Nanobody design against small ribosomal subunit protein uS2c

The target was small ribosomal subunit protein uS2c (rps2) from Bigelowiella natans.

Target sequence: MNFELKNFNTIRINKNQTILIKTTNLENSSKEDTYQFILKMLKAGVHFGHKIKKWNPKMSPFIYQKLQGIHIIDIIQSYTYLKKACKLVYSKSLTDNYNTFLFVGTKKQSPIPNSIFYHASRCNSFYINNKWLSGMLTNWENTTRSINTLKYLKVYQKTNMFSKLSMKTHSIIDKKKNRLEKYFGGIQNMTSLPSTVILVGQHNEITASKECRKLGINNITILDTDCNPEFVDLFIPANDDSSSSLNLILGELQVAINIGRQKFCENLKTWKNSSSILKQI

Starting nanobody, numbered sequentially along the chain: EVQLVESGGGLVQPGGSLRLSCAASGFTFSDYYMAWYRQAPGKGRELVAGIYSDDSTSYADSVKGRFTISRDNAKNTLYLQMNSLRPEDTAVYYCARDDYTWGSYTYFDYWGQGTLVTVSS

A model of the two together, with the target as the first chain:
């Protein structure tokens, strides 16, 4: 079978009438795509864990070996879990509800806050990248009040009444708005709780993990060798310290979310073509 | 050669029940996200219910508490139990394997022919 000579890119996007698509060509090409993606993960340093003495023994099944004083994460498992996570977020993004995803990562002096902001912004999702305040999800009423205060101050600062206030009053309002923007800016347009939270840096986000568990919100976490897998519903064993590793993993999640949202829009457009099926049935 | 064949549609009175079935072949059934979609005349396709590879489930708000998605991996069959049916549930119901094709950054789905459910007195 000459799969390399045949078009393995025969992925067909179903239209309203599509019933059967052959998938055998995709399966054969996926071995080469898998190898190339694993090389990309290795180049990004996804497999480099923490120093051996910092490890959490519960991560033992996901460690391939020890090398030069650090644990090496099993890259095949990293790939498998990333693939599962991407498929899950794709499936969950088949909706017009933009409140679905919240990205969380606040570890200072690391690439995490910037990577969280960058990727959440590029898939129309929400983020917390400065500080997780206790009760942000479990006390949603109070969080909503803080969001509404932030929105009010932003509008108020543009009014003629605000421009006429004393310099002292300007400073007080500006400080309050800036504090609220710092903590709530990434969620200011959220109208309901998310169904899925993507976490990076478990040790800094343990309160967020516990709130997700209490509320039954799905938690997807990048777990380095010093993390506890018992606190998460789905995890990706991977390096959470390097910018290249984080951007690869969060970038794949970002793309999967965007593709699912695109799929949802395409589904709405195909209703015109489905009218002939409805008459036949 | 992926095949999805829906059955179990029909005419039912409001408040009644139906169970839709989708016979699947040509793939490892348990590895995939499977879903039921519906399309009423003049409306876009609506996701009704989905079942993930880990057997967790999701439902549209309009059907929560009335519809139950399930699957039997031994029989390669997806089910939708529809209870307390309403006229608004009238649509063609489609079984779908809906998947993200990682590596090529595309979505990919297979659809059955659909089965008509009509809820009217």
């Amino acid at each position: 079978m000459n799969f390399e000579l045949k078009n393995f890119n025969t992925i067909r996007i179903n239209k309203n009438q599509t019933i059967l698509i052959k998938t055998t060509n995709l399966e054969n090409s996926s071995k080469e795509d898998t190898y190339q993606f694993i090389l990309k993960m290795l180049k990004a340093g996804v497999h480099f864990g923490h120093k051996i003495k910092k490890w959490n023994p519960k991560m033992s099944p996901f460690i391939y070996q020890k090398l030069q004083g650090i644990h090496i994460i099993d890259i095949i498992q990293s790939y498998t879990y990333l693939k599962k996570a991407c498929k899950l977020v794709y499936s969950k993004s088949l909706t017009d509800n933009y409140n679905t995803f919240l990205f969380v990562g606040t570890k200072k002096q690391s690439p995490i806050p910037n990577s969280i902001f960058y990727h959440a912004s590029r898939c129309n999702s929400f983020y917390i990248n400065n500080k997780w305040l206790s009760g942000m999800l479990t006390n949603w009423e109070n969080t909503t009040r803080s969001i509404n205060t932030l929105k009010y101050l932003k509008v108020y600062q543009k009014t003629n009444m605000f421009s006429k206030l004393s310099m002292k009053t300007h400073s007080i309002i500006d400080k309050k708005k800036n504090r609220l923007e710092k903590y709530f800016g990434g969620i200011q347009n959220m109208t309901s709780l998310p169904s899925t939270v993507i976490l990076v840096g478990q040790h800094n986000e343990i309160t967020a993990s516990k709130e997700c568990r209490k509320l039954g919100i799905n938690n997807i976490t990048i777990l380095d060798t010093d993390c506890n897998p018992e606190f998460v519903d789905l995890f990706i064993p991977a390096n959470d310290d390097s910018s290249s590793s984080l951007n690869l993993i969060l970038g794949e999640l970002q793309v999967a979310i965007n593709i699912g949202r695109q799929k949802f829009c395409e589904n709405l457009k195909t209703w015109k073509n489905s009218s002939s099926i409805l008459k036949q049935i | 050669e992926v095949q999805l064949v829906e059955s179990g549609g029909g005419l039912v009175q409001p408040g009644g029940s139906l169970r839709l079935s989708c016979a699947a072949s040509g793939f490892t059934f348990s590895d995939y996200y499977m879903a039921w979609y519906r399309q009423a005349p003049g409306k876009g396709r609506e996701l009704v219910a989905g079942i993930y590879s880990d057997d967790s489930t999701s439902y549209a708000d309009s059907v929560k508490g009335r519809f139950t998605i399930s699957r039997d991996n031994a029989k390669n069959t997806l089910y939708l139990q529809m209870n307390s049916l309403r006229p608004e549930d009238t649509a063609v119901y489609y079984c779908a394997r809906d998947d993200y094709t990682w590596g090529s950054y595309t979505y990919f789905d297979y659809w059955g022919q659909g089965t008509l459910v009509t809820v009217s007195s």

All structures and binding outcomes described here came from computation, and none was measured in an experiment.

Design 1 made Y32H, F108T and Y110S in the starting nanobody, and predicted affinity rose. Position 32 in CDR1 and positions 108 and 110 in CDR3 had no lasting contact with the target before or after. The nanobody settled differently, however, with its D98 now lying against target L94 and its Y107 hydrogen bonding to target E266. The benefit was probably indirect and could not be assigned to any one mutation. This design became the parent, the best so far and the base for further mutations.

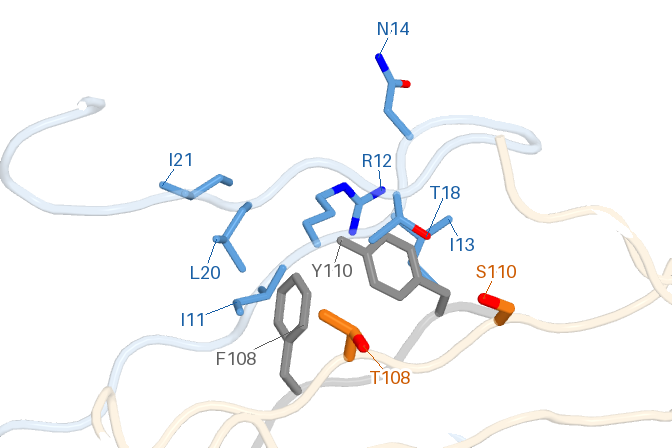
F108T and Y110S with target I11, R12, I13, N14, T18, L20 and I21, showing old side chains in gray, new ones in orange and target residues in blue. Throughout, dashed lines are the polar contacts of just the one model drawn; the text goes by what most predictions agree on, which may be fewer bonds.

Design 2 introduced Y105I in CDR3 and was far less likely to bind, by the model. The tyrosine had hydrogen bonded to target E252 and rested against E252 and V255. With isoleucine, the nanobody could not be placed reliably, so there were no new contacts to inspect. Isoleucine has neither a ring nor a side-chain hydrogen bond donor, and either loss may have mattered. The parent was kept.

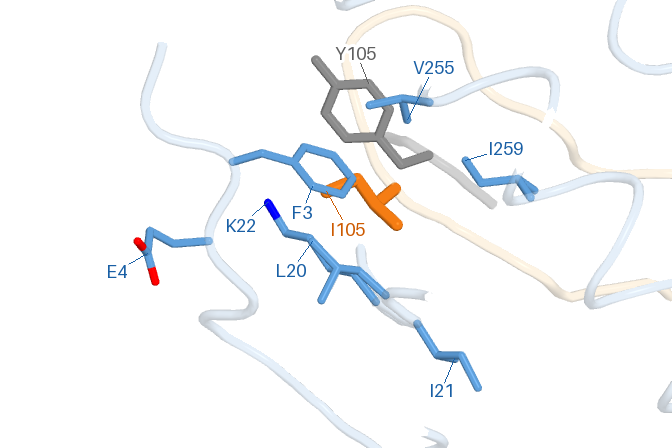
Y105I with target F3, E4, L20, I21, K22, V255 and I259.

Design 3 combined H32N in CDR1 with T106R and S110H in CDR3, leaving predicted affinity about the same. The pose moved, but none of these positions engaged the target steadily with either side chain, which probably explained their tolerance. The mutations were not carried forward.

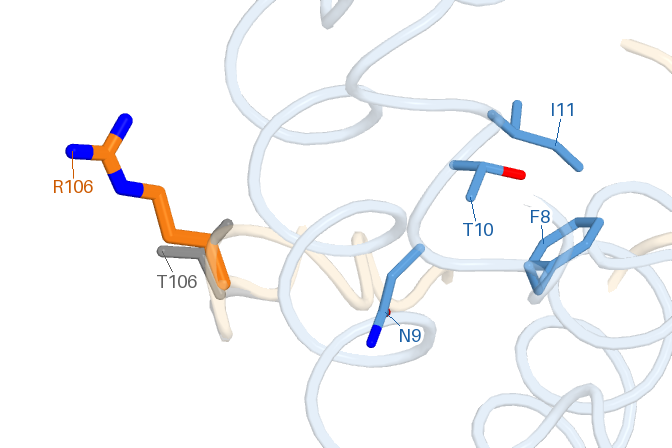
T106R with target F8, N9, T10 and I11.

In design 4, H32N, Y107R and S110Y were together predicted to destabilize the complex. In CDR3, Y107 had lain against target Y90, I259 and K263 and hydrogen bonded to E266. Arginine kept that packing and formed a salt bridge with E266, but put its positive charge near K263. The pose shifted, and binder D98 lost its salt bridge to that lysine. These costs may have outweighed a new hydrogen bond from binder N32 to target K87 and new packing of binder Y105 against target I259. Position 110 stayed out of contact, and the parent was unchanged.

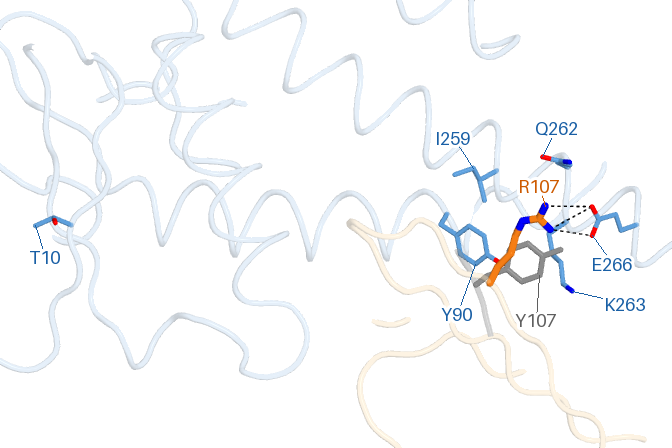
Y107R with target Y90, I259, Q262, K263 and E266.

With G103L and Y105H in design 5, predicted affinity rose slightly. Glycine had offered no steady contact, whereas leucine reached from CDR3 to target D33, T34, F37 and Y79, plausibly burying nonpolar surface against the aromatic rings. Histidine preserved the hydrogen bond to target E252 and the contact with V255. Packing against E252 was lost, as was that between binder D98 and target L94 in the adjusted pose, perhaps limiting the gain. Both mutations entered the parent, with their separate shares unknown.

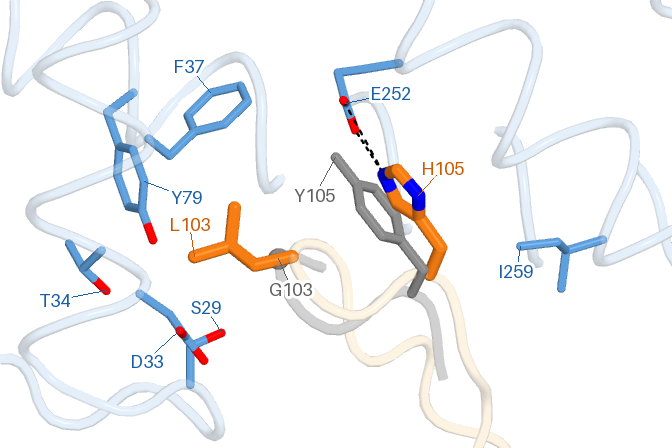
G103L and Y105H with target D33, T34, F37, Y79, E252 and I259.

Design 6 added S104R in CDR3 and was about as likely to bind as the parent, by the model. Unlike serine, the long, positive arginine hydrogen bonded to target S29 and formed a salt bridge with D33. Binder D54 also gained polar contacts with target K92 and N218, while the backbone hydrogen bond between binder Y100 and target K87 disappeared. That loss, and the cost of removing water from charged groups, may have cancelled the gains. S104 was retained.

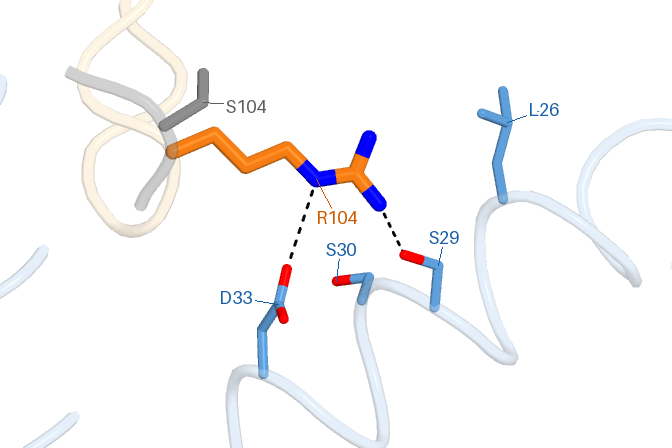
S104R with target L26, S29, S30 and D33.

Design 7 paired the reversions L103G and H105Y with Y107R, and predicted affinity fell. The leucine's contacts vanished, although binder Y105 packed more broadly than histidine had. Binder R107 formed a salt bridge with target E266 but no longer covered I259. The salt bridge from binder D98 to target K263 broke again, and binder Y100 lost its backbone bond to target K87. Since the reversions undid only a slight gain, arginine probably contributed to the decline. The parent stayed in place.

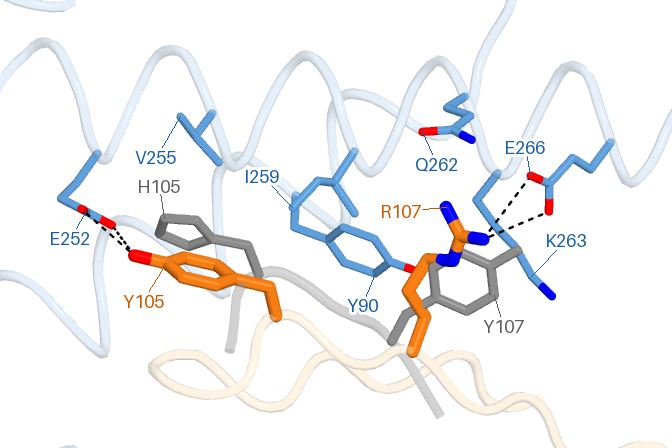
Y107R and H105Y with target Y90, E252, V255, I259, K263 and E266.

Design 8 carried S58Y, L103G and H105Y, with no appreciable change in predicted affinity. The new CDR2 tyrosine only grazed target T95. The leucine's packing and the backbone bond of binder Y100 were again lost, but binder Y105 spread across target E252, V255 and I259. Hydrogen bonds also appeared from the framework backbone at G42 and K43 to target S275, and from binder D54 to target N218, perhaps compensating. Nothing was adopted, though the contrast with design 7 strengthened the case against R107.

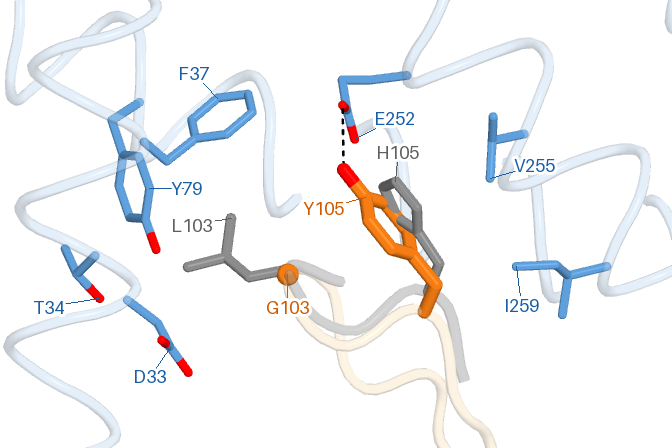
H105Y and L103G with target D33, T34, F37, Y79, E252, V255 and I259.

Design 9, T106R alone, was predicted neither to stabilize nor to destabilize the complex. As in design 3, this CDR3 position made no persistent contact as threonine or arginine. Framework backbone hydrogen bonds to target S275 and packing of binder D109 against target K263 appeared without evident benefit. The parent kept T106.

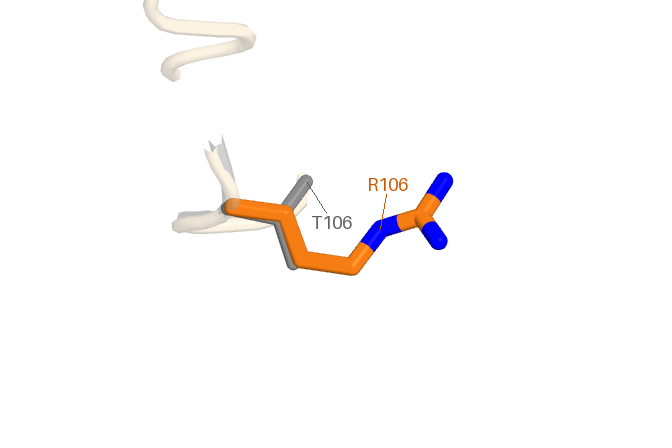
T106R, with no target residue near enough to be drawn.

D54F and Y107Q made design 10 less likely to bind, by the model. In CDR2, D54 had only brushed target L88, K92 and N218, while phenylalanine settled against K84. The pose changed: among other shifts, binder Y52 left target S91 and K92 for K87, and binder R45 came away from target W271. Glutamine at 107 kept the tyrosine's packing partners but lacked its ring and its hydrogen bond to target E266. Either the CDR2 rearrangement or the missing ring could have been responsible, and both mutations were dropped.

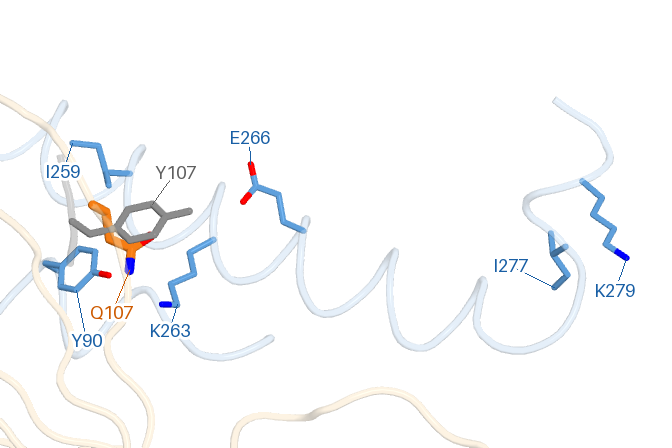
Y107Q with target Y90, I259, K263, E266, I277 and K279.

Design 11 introduced S30D, H32N and S53N, which together were predicted to stabilize the complex. The mutated CDR1 positions remained out of steady contact, but neighboring D31 gained packing and a salt bridge with target K87. In CDR2, S53 had scarcely reached target L88, whereas the longer asparagine packed against it and hydrogen bonded to the backbone of K84. Binder D109 also gained packing against target K263. N53 offered the most direct explanation, although the CDR1 mutations may have helped position D31. All three passed into the parent.

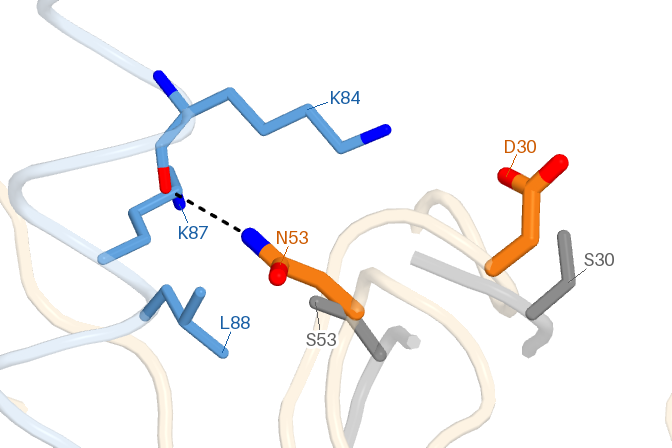
S53N and S30D with target K84, K87 and L88.

In design 12, W102Q raised predicted affinity slightly. In the parent, this CDR3 tryptophan had sat among target F37, Y79, L82, K83 and C86. Glutamine kept only F37 and C86 of these, but added packing and a hydrogen bond with target E252. Binder H105 also packed against E252, while binder Y107 lost its hydrogen bond to target E266. A smaller, flexible amide apparently suited this partly acidic site at least as well as a bulky ring. This design became the parent.

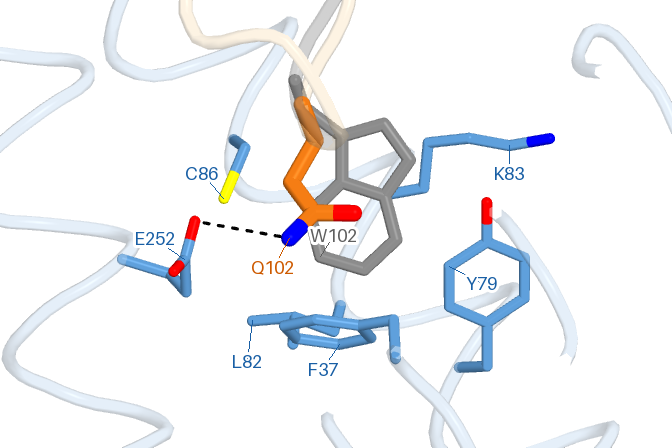
W102Q with target F37, Y79, L82, K83, C86 and E252.

Design 13 made Y33N in CDR1, and predicted affinity fell sharply. The tyrosine had rested against target S91 and L94, and the mutant had no trustworthy modelled placement. Asparagine was probably too short and polar to replace the ring against that leucine. Y33 was retained.

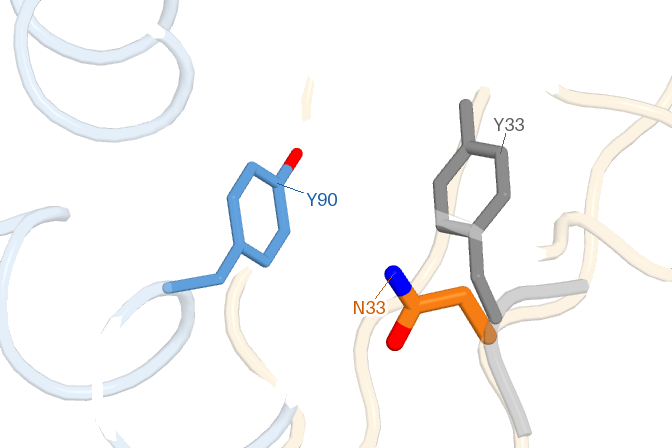
Y33N with target Y90, showing the old binder laid onto the new pose.

With N53Y and Y107W in design 14, predicted affinity held about level. Binder Y53 packed against target K84 and L88 but gave up the hydrogen bond to the K84 backbone. Binder W107 kept target Y90 and K263 and lost I259, which binder H105 picked up. Elsewhere, binder G42 gained a backbone bond to target K279, binder Y100 lost its own to K87, and binder D31 approached the like-charged target E4. The exchanges seemed to balance, and the parent was kept.

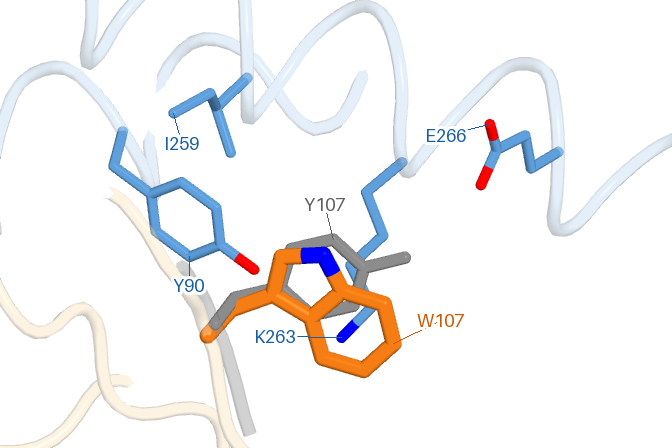
Y107W with target Y90, I259, K263 and E266.

The best overall was design 12, which carried S30D, Y32N, S53N, W102Q, G103L, Y105H, F108T and Y110S relative to the start. Its interface was modelled with confidence, and its predicted affinity was far above that of the starting nanobody.

Final sequence: EVQLVESGGGLVQPGGSLRLSCAASGFTFDDNYMAWYRQAPGKGRELVAGIYNDDSTSYADSVKGRFTISRDNAKNTLYLQMNSLRPEDTAVYYCARDDYTQLSHTYTDSWGQGTLVTVSS

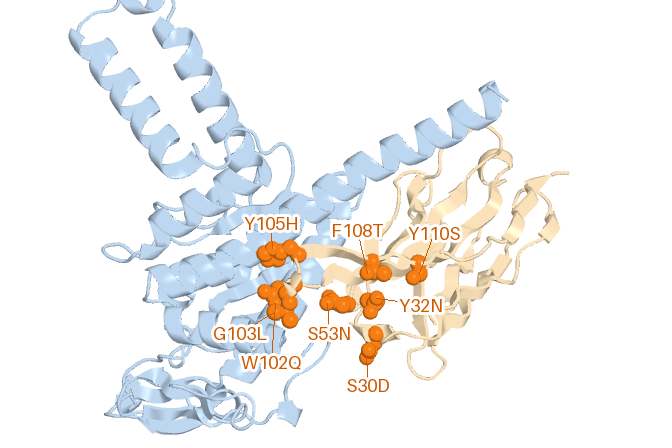
The whole final complex, with the target in pale blue, the binder in pale orange and side chains that differ from the start as orange spheres.

Against this target, the predictions favored aromatic side chains laid along its helices: binder Y33 against S91 and L94, Y52 against L88, S91 and K92, and Y100 and Y107 around Y90 and I259. Acidic binder residues complemented the target's lysines, with D31 and D99 meeting K87, and D98 and D109 meeting K263. Framework Y37, R45 and W111 lay against target W271. Many of these positions were never mutated, so their roles rested on modelled contacts alone.

Near target E252, the predictions favored hydrogen bond donors, with glutamine at binder position 102 and a histidine or tyrosine ring at 105. Leucine at 103 and asparagine at 53 belonged to improved designs, but each could be replaced alongside other mutations at little predicted cost. The clearest things to avoid were a short polar residue at 33 and a purely aliphatic one at 105. Replacing the ring at 107 with arginine or glutamine also looked unfavorable, though it was only tested in combinations, and arginine at 104 or 106 brought no predicted gain.